The target is an MmcQ/YjbR family DNA-binding protein.

Target sequence: MTVTSEQARQSALALPEAVEQDHHGRPSFRVAGKIFATLWDEHHLNVMLDEGGILTAIQSEPDVCAEVWWGKRLAAVRVDLRRADPEMLAGLLTEAWELRAPKRLLRS

Starting minibinder sequence: SNEELRAYINRVLELMKKEKSPATALKALREFFGYAGEQLGLDELQKKRLAKAADKLEKRGYTLEEIKETVEMFAGVFFRIIKFRSARQ

Co-folded model of the target and the binder:
Amino acid sequence: MTVTSEQARQSALALPEAVEQDHHGRPSFRVAGKIFATLWDEHHLNVMLDEGGILTAIQSEPDVCAEVWWGKRLAAVRVDLRRADPEMLAGLLTEAWELRAPKRLLRS
Amino acid sequence: SNEELRAYINRVLELMKKEKSPATALKALREFFGYAGEQLGLDELQKKRLAKAADKLEKRGYTLEEIKETVEMFAGVFFRIIKFRSARQ
């Protein structure tokens, strides 16, 4: 099953108060000014999770997910949209959004 | 502590080497995921990701070796998470 870059964009923007903004020539998706995902290219979305999220996602979907490093910092999971399940991607985006969303937006 | 969690993970790996029952091994895998996930501070979505991995293994029909390999792969993941936590101190 595949996800287009437009479907990925729509999934990110469906999250409460998510906005799209340019980030060095690439779409970024933000809540409260903080980036939770970037569209790296037509087929790859970087999702900004913590280490637990990144490593468990990769182990669960090794053909779809890869590590992204910024220097010595494990920064994101890169999702190959051509191989991604839409529901799995929506879950990763929700997780990244929850790490950054204001408390008033978080359930319970 | 991180040292206690590492010791726990190593003990699970040793016990799984000796396990001969696929059903008992799967139960042990689920218990391992639950305890390790809690001790690592994984959030609810991350815990669900572990549970789904166990569910997929059970649903598609598993062998004892597949369960043991899954435990080994996730033990490696958990050791890496511990290492990241230690490096932040």
């Amino acid at each position: 099953m595949t996800v287009t870059s437009e479907q990925a964009r729509q999934s990110a923007l469906a999250l409460p108060e998510a906005v799209e903004q340019d980030h060095h020539g690439r779409p970024s998706f933000r809540v409260a000014g903080k980036i939770f995902a970037t569209l790296w290219d037509e087929h790859h979305l970087n999702v900004m999770l913590d280490e637990g999220g990144i490593l468990t996602a990769i182990q669960s979907e090794p053909d779809v997910c890869a590590e992204v490093w910024w220097g010595k910092r494990l920064a994101a999971v890169r999702v190959d949209l051509r191989r991604a399940d839409p529901e799995m991607l929506a879950g990763l985006l929700t997780e990244a959004w929850e790490l950054r969303a204001p408390k008033r937006l978080l359930r319970s | 502590s991180n040292e206690e969690l590492r010791a726990y993970i190593n003990r699970v790996l040793e016990l799984m080497k000796k396990e001969k029952s696929p059903a008992t091994a799967l139960k042990a895998l689920r218990e391992f995921f639950g305890y390790a996930g809690e001790q690592l501070g994984l959030d609810e979505l991350q815990k669900k990701r572990l549970a789904k991995a166990a569910d997929k293994l059970e649903k598609r029909g598993y062998t004892l070796e597949e369960i043991k390999e899954t435990v080994e792969m996730f033990a490696g993941v958990f050791f890496r998470i511990i290492k990241f936590r230690s490096a932040r101190q």

All structures and outcomes here are computed predictions, untested by experiment.

## Step 1: Asp43

The binder's Asp43 sits in a loop near the target's Glu95. Is a colleague right to expect weaker binding from mutating aspartate 43 to serine?

No, predicted binding is far stronger. Serine only grazes Glu95, so the gain probably comes from relieving repulsion between negative charges. This variant becomes the working design.

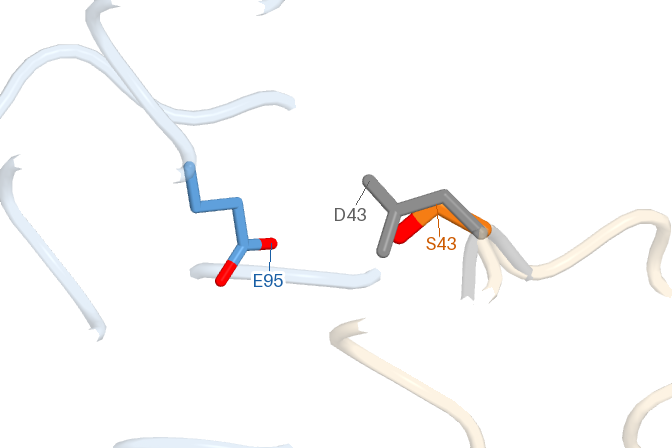
Aspartate 43 to serine beside target Glu95, with the old side chain gray, the new one orange and the target's residues blue. The close-ups each come from a single predicted structure, whose polar contacts are dashed; the text counts only contacts that most of the models share.

## Step 2: Leu50

Leu50, in binder helix 3, rests against target Thr56. Assume we mutate leucine 50 to histidine: is binding predicted to drop?

Yes, steeply. The binder can no longer be placed reliably, so its new contacts are unknown. A polar ring may fit poorly where leucine could meet threonine's methyl group.

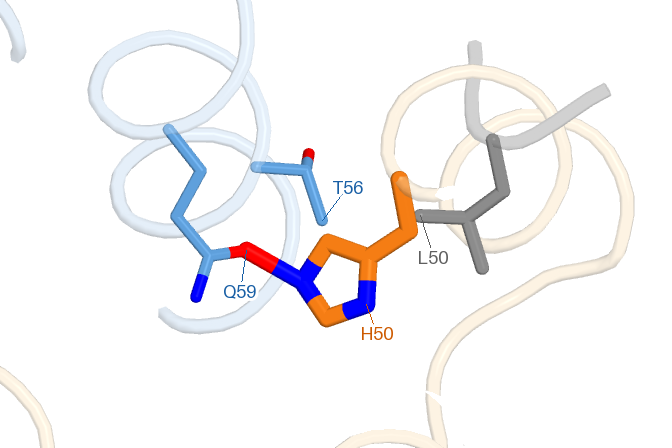
Leucine 50 to histidine, with target Thr56 and Gln59.

## Step 3: Arg80

Arg80, in binder helix 4, lies against the target's Leu55 and forms a salt bridge with its Glu67. In the model, does arginine 80 to tryptophan tighten or loosen the complex?

It loosens the modelled complex greatly. Tryptophan still touches Leu55 but cannot pair with Glu67, which suggests that the charge matters.

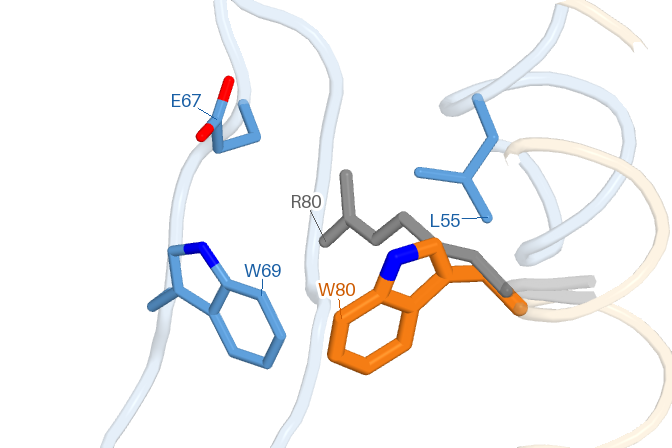
Arginine 80 to tryptophan, with target Leu55, Glu67 and Trp69.

## Step 4: Arg49, Val77, Ile81

Arg49, in binder helix 3, hydrogen-bonds to the target's Thr56, touches its Ala57 and Ser60, and pairs with its Glu95. In helix 4, Val77 meets target Leu55 and Gln59, and Ile81 meets target Gly52. True or false: combining arginine 49 to serine, valine 77 to leucine and isoleucine 81 to leucine changes binding very little.

False; predicted binding deteriorates sharply, and no dependable arrangement emerges. Losing arginine's network is a plausible cause, though no mutation is isolated.

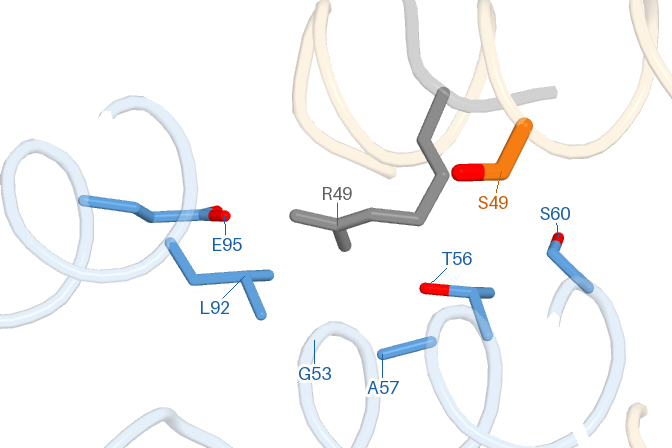
Arginine 49 to serine, with target Thr56, Ala57, Ser60 and Glu95.

## Step 5: Arg49, Arg80, Phe84

Both binder arginines form salt bridges, while Phe84 in helix 4 nestles against target Glu51, Leu55, Trp69 and Leu74. Can you assess whether arginine 49 to leucine, arginine 80 to asparagine and phenylalanine 84 to histidine make a better or worse binder?

A far worse one, by prediction, with no trustworthy placement. Removing two positive charges and a hydrophobic ring probably costs too much, but their shares cannot be separated.

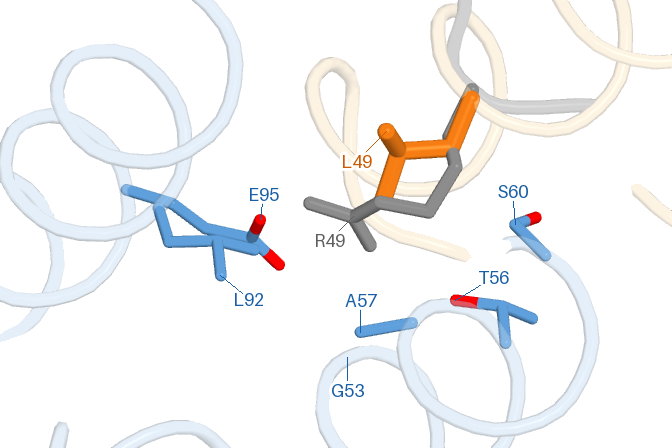
Arginine 49 to leucine near target Thr56 and Glu95, with the variant laid onto the earlier design's pose.

## Step 6: Gln46

Gln46, in binder helix 3, hydrogen-bonds to the target's Asp50 and Glu95 and lies over its Gly52 and Gly53. Would glutamine 46 to tyrosine help or hurt?

It hurts predicted binding badly. Tyrosine still covers the glycines but bonds to target Thr56 instead of the acids. The binder shifts, and its Arg49 loses its own bond to Thr56. The ring seems too bulky to preserve this network.

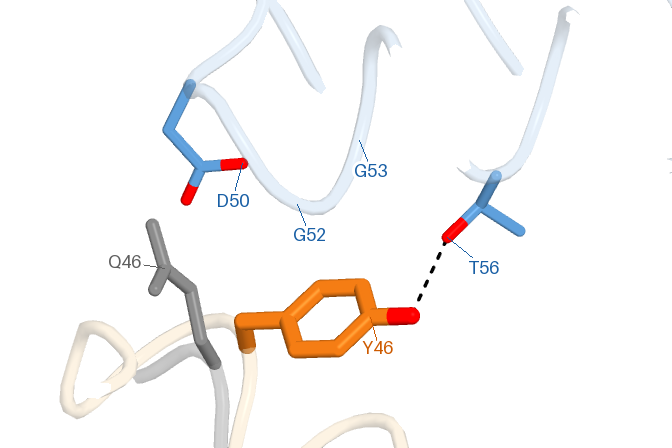
Glutamine 46 to tyrosine near target Asp50, Gly52, Gly53 and Thr56, with the old binder laid onto the new pose.

## Step 7: Arg49, Met73, Phe74

Binder Arg49 pairs with target Glu95, while Met73 and Phe74 in helix 4 touch target Gln59. A colleague expects poorer binding from arginine 49 to glutamine, methionine 73 to asparagine and phenylalanine 74 to tyrosine. Do you agree?

Yes, predicted binding is weaker. Tyrosine keeps the Gln59 contact, while asparagine scarcely reaches it. Glutamine retains the bond to target Thr56 but loses the salt bridge, one possible cause among these changes.

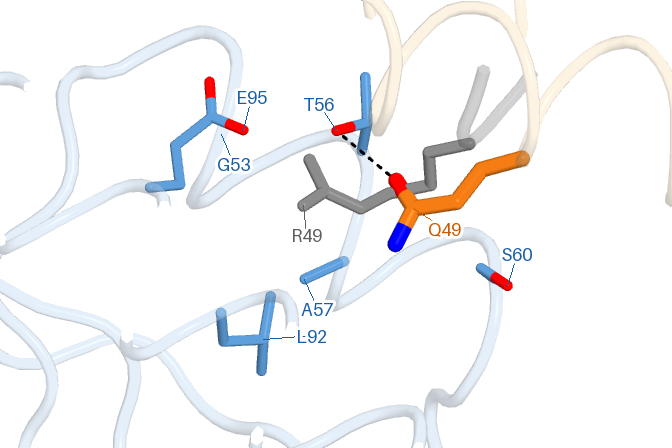
Arginine 49 to glutamine, with target Thr56, Ala57, Ser60 and Glu95.

## Step 8: Gln46

The binder's Gln46 links target Asp50 and Glu95. Suppose we shorten it, mutating glutamine 46 to asparagine: is binding predicted to drop?

Yes, by a lot. Asparagine bonds instead to target Thr56 and the backbone of target Gly52. The amide apparently needs glutamine's length to reach both acids.

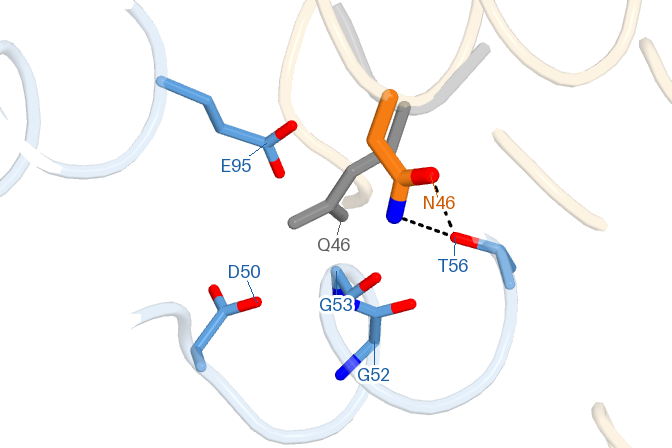
Glutamine 46 to asparagine, with target Asp50, Gly52, Thr56 and Glu95.

## Step 9: Met73

Binder Met73 leans on target Gln59. Does methionine 73 to glycine tighten or loosen the modelled complex?

It tightens the modelled complex, and Gly73 joins Ser43 in the working design. Glycine hardly touches Gln59, so the contacts do not explain the gain.

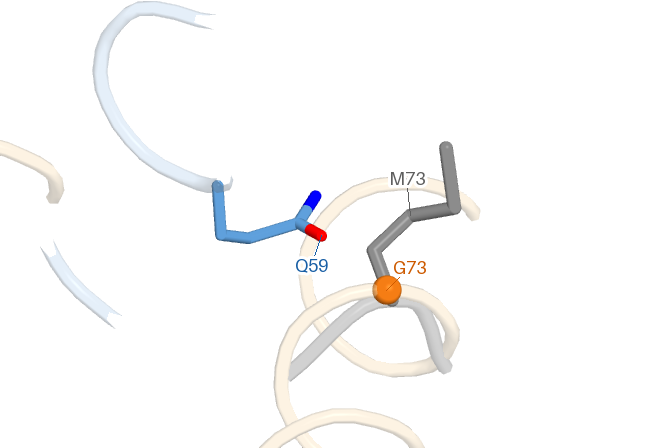
Methionine 73 to glycine, with target Gln59.

## Step 10: Ser86

Ser86, in binder helix 4, has no lasting target contact. True or false: serine 86 to glutamate changes predicted binding very little.

True. Glutamate does not engage the target either, which probably makes its charge harmless. The working design keeps serine.

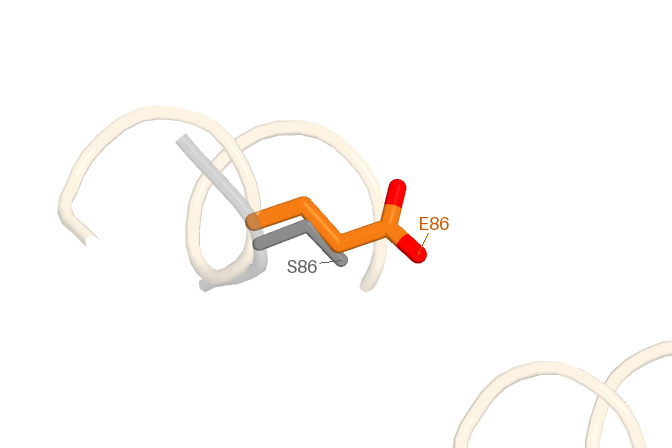
Serine 86 to glutamate, with no target residue close enough to draw.

## Step 11: Phe84

The binder's Phe84 touches target Glu51, Leu55, Trp69 and Leu74. Would you judge that phenylalanine 84 to methionine makes a better or worse binder?

Neither; predicted binding stays comparable. Methionine keeps only Glu51 and Leu74, while binder Leu50 and Phe74 gain contact with target Thr56. A flexible hydrophobic chain seems adequate, though Phe84 is retained.

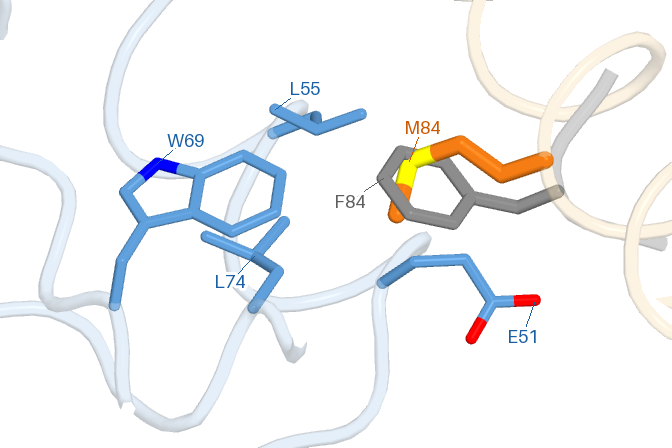
Phenylalanine 84 to methionine, with target Glu51, Leu55, Trp69 and Leu74.

## Step 12: Phe74, Arg80, Ile81

These binder residues meet target Gln59, Glu67 and Gly52, respectively. Would phenylalanine 74 to glycine, arginine 80 to tryptophan and isoleucine 81 to serine help or hurt?

Together they hurt predicted binding severely. Glycine nearly loses Gln59, serine bonds to target Glu51, and tryptophan spreads over target Leu55, Trp69 and Leu74. The lost salt bridge probably contributes, since the tryptophan alone is damaging in step 3.

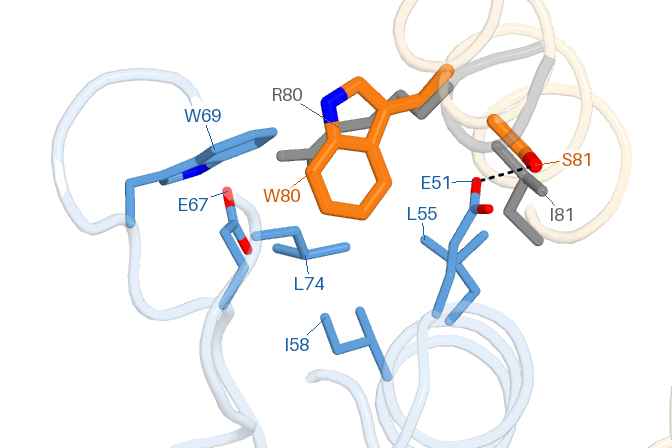
Arginine 80 to tryptophan and isoleucine 81 to serine near target Glu51, Leu55, Glu67 and Trp69, with the old binder laid onto the new pose.

## Step 13: Lys56

Lys56, in binder helix 3, forms a salt bridge with target Glu61. Is it true, as a colleague thinks, that lysine 56 to threonine weakens binding?

No, predicted binding is comparable, although threonine makes no persistent contact. This bridge seems dispensable, perhaps because water competes for its charges. The working design keeps lysine.

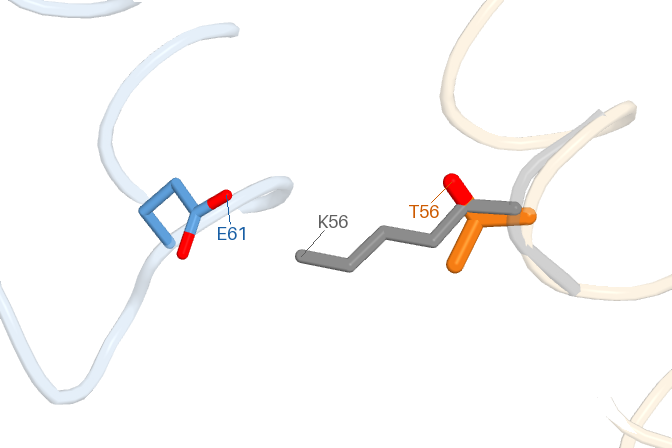
Lysine 56 to threonine, with target Glu61.

## Step 14: Gln46, Arg49, Ile81

Binder Gln46 and Arg49 both hold target Glu95, and Ile81 covers target Gly52. Assume glutamine 46 to tyrosine, arginine 49 to leucine and isoleucine 81 to serine are introduced. Does predicted binding fall?

Yes, a long way. Tyrosine lies against target Gly53, Thr56 and Glu95, leucine meets target Met88, and serine just brushes Gly52. This packing apparently cannot replace the polar bonds, consistent with tyrosine's effect alone in step 6.

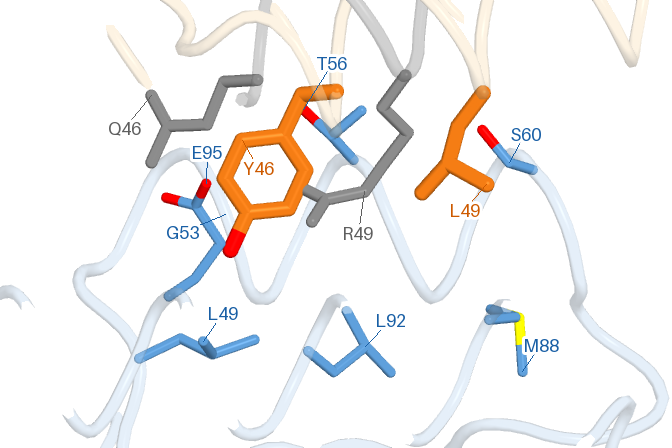
Glutamine 46 to tyrosine and arginine 49 to leucine, with target Gly53, Thr56, Met88 and Glu95.

## Step 15: Arg60

Arg60, in binder helix 3, has no regular partner on the target. In the model, does arginine 60 to lysine tighten or loosen the complex?

Neither; computed binding is about the same. Lysine keeps the charge and also lacks a partner, the likely reason. Arg60 stays.

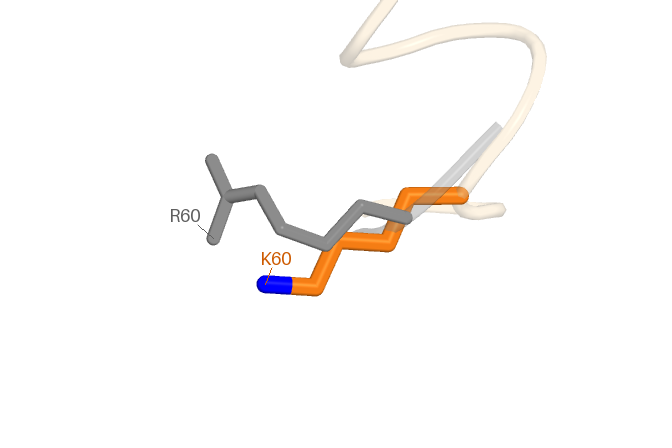
Arginine 60 to lysine, with no target residue near enough to show.

## Step 16: Thr63, Ile67, Gly76

The binder's loop residue Thr63 and helix 4 residues Ile67 and Gly76 make no sustained target contact. True or false: threonine 63 to serine, isoleucine 67 to valine and glycine 76 to glutamate together change predicted binding very little.

True, presumably because the replacements also stay out of the interface. None is carried forward.

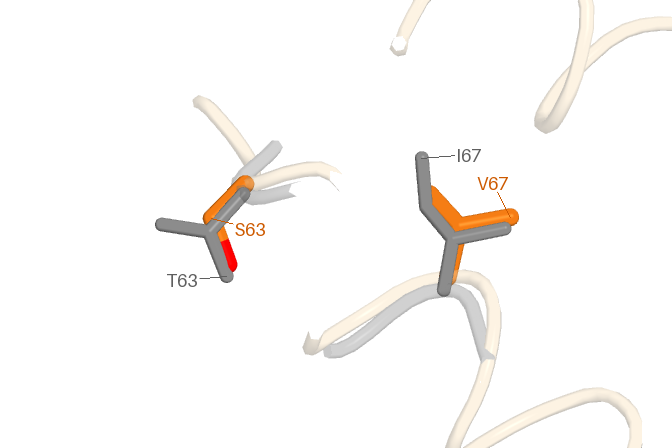
Threonine 63 to serine and isoleucine 67 to valine, with no target residue in range.

## Step 17: Gln46, Gly73, Phe74

Binder Gln46 bonds to target Asp50 and Glu95, while Phe74 rests on target Gln59 and Gly73 skims it. Could you assess whether glutamine 46 to asparagine, glycine 73 to serine and phenylalanine 74 to threonine give a better or worse binder?

A much worse binder is predicted. Serine and threonine both hydrogen-bond to Gln59, but asparagine merely touches target Thr56. Given step 8, shortening Gln46 may be enough to explain the loss.

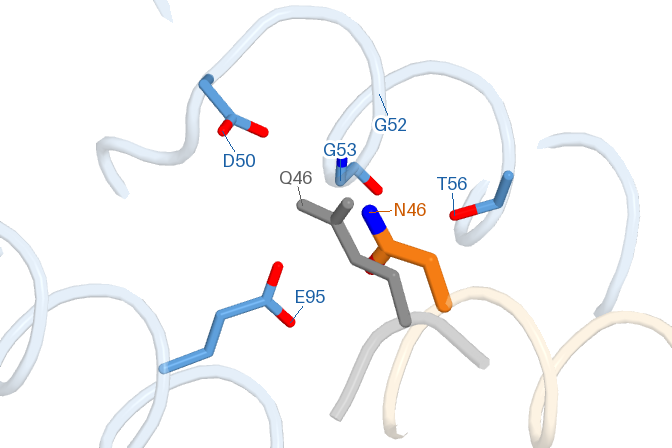
Glutamine 46 to asparagine, with target Asp50, Thr56 and Glu95.

## Step 18: Leu45, Leu57, Ile81

In binder helix 3, Leu45 touches target Thr94 and Glu95, while Leu57 has no stable target contact. Binder Ile81 covers target Gly52. Would leucine 45 to phenylalanine, leucine 57 to alanine and isoleucine 81 to leucine help or hurt?

They help predicted binding, and all enter the working design. Phenylalanine adds target Glu98, leucine adds target Glu51 and Leu55, and alanine stays clear. Broader packing may outweigh the losses, which include binder Lys56's salt bridge, but no single mutation can be credited.

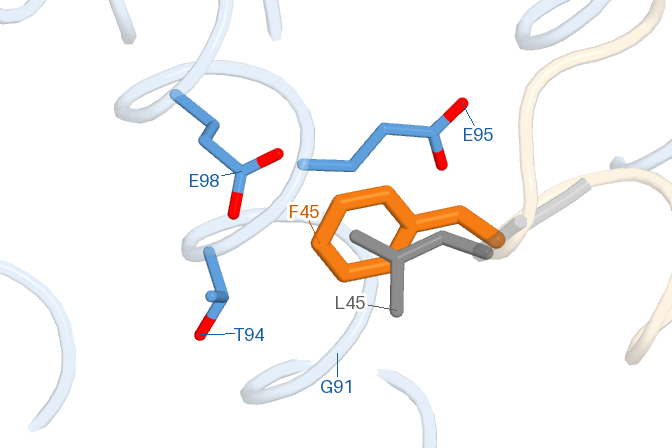
Leucine 45 to phenylalanine, with target Gly91, Thr94, Glu95 and Glu98.

## Step 19: Gln46, Arg80, Arg88

Binder Gln46 holds target Asp50 and Glu95, while Arg80 and Arg88 in helix 4 pair with target Glu67 and Glu51, respectively. A colleague suspects that glutamine 46 to asparagine, arginine 80 to isoleucine and arginine 88 to lysine weaken binding. Is that so?

Yes, predicted binding declines. Lysine preserves its bridge, but isoleucine keeps only target Leu55, and asparagine trades the acids for a backbone bond to target Gly53. Those losses are the likely causes, echoing steps 3 and 8.

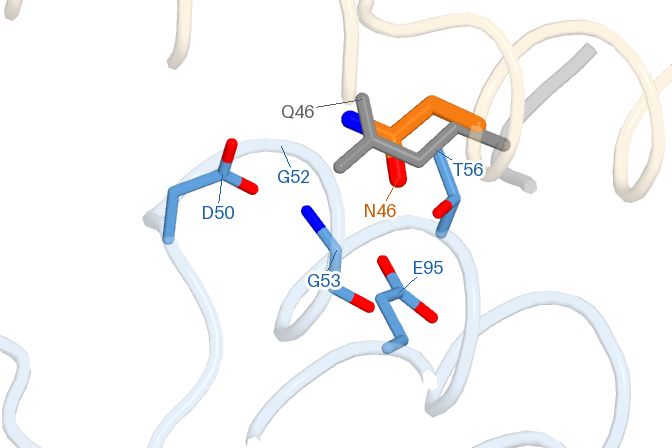
Glutamine 46 to asparagine, with target Asp50, Gly52, Gly53 and Glu95.

## What this target wants

The best design comes from step 18 and is predicted to bind far better than the start. It carries aspartate 43 to serine, leucine 45 to phenylalanine, leucine 57 to alanine, methionine 73 to glycine and isoleucine 81 to leucine.

Final sequence: SNEELRAYINRVLELMKKEKSPATALKALREFFGYAGEQLGLSEFQKKRLAKAADKAEKRGYTLEEIKETVEGFAGVFFRLIKFRSARQ

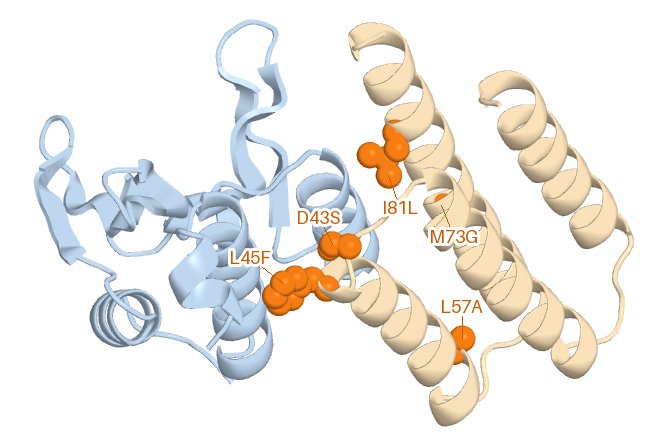
The final complex, with the target pale blue, the binder pale orange and side chains that differ from the start as orange spheres.

The predictions favor long polar side chains that reach the target's acids: binder Gln46 for Asp50 and Glu95, and binder Arg80 for Glu67. Binder Arg49, which holds target Thr56 and Glu95, also appears important, though it is only changed in combinations. Either arginine or lysine at binder position 88 can pair with target Glu51.

Around these, the predictions favor hydrophobic packing. Binder Leu50, Phe74, Val77, Leu81 and Phe84 face the target helix running from Glu51 to Ser60, with methionine tolerated at 84, while binder Phe45 covers target Thr94, Glu95 and Glu98. Glycine is preferred to methionine at binder position 73, and positions 56, 60, 63, 67, 76 and 86 tolerate the replacements tried.

In the binder, the predictions argue against aspartate at 43, histidine at 50, a shorter or bulkier residue at 46, and giving up the salt bridges at 49 and 80.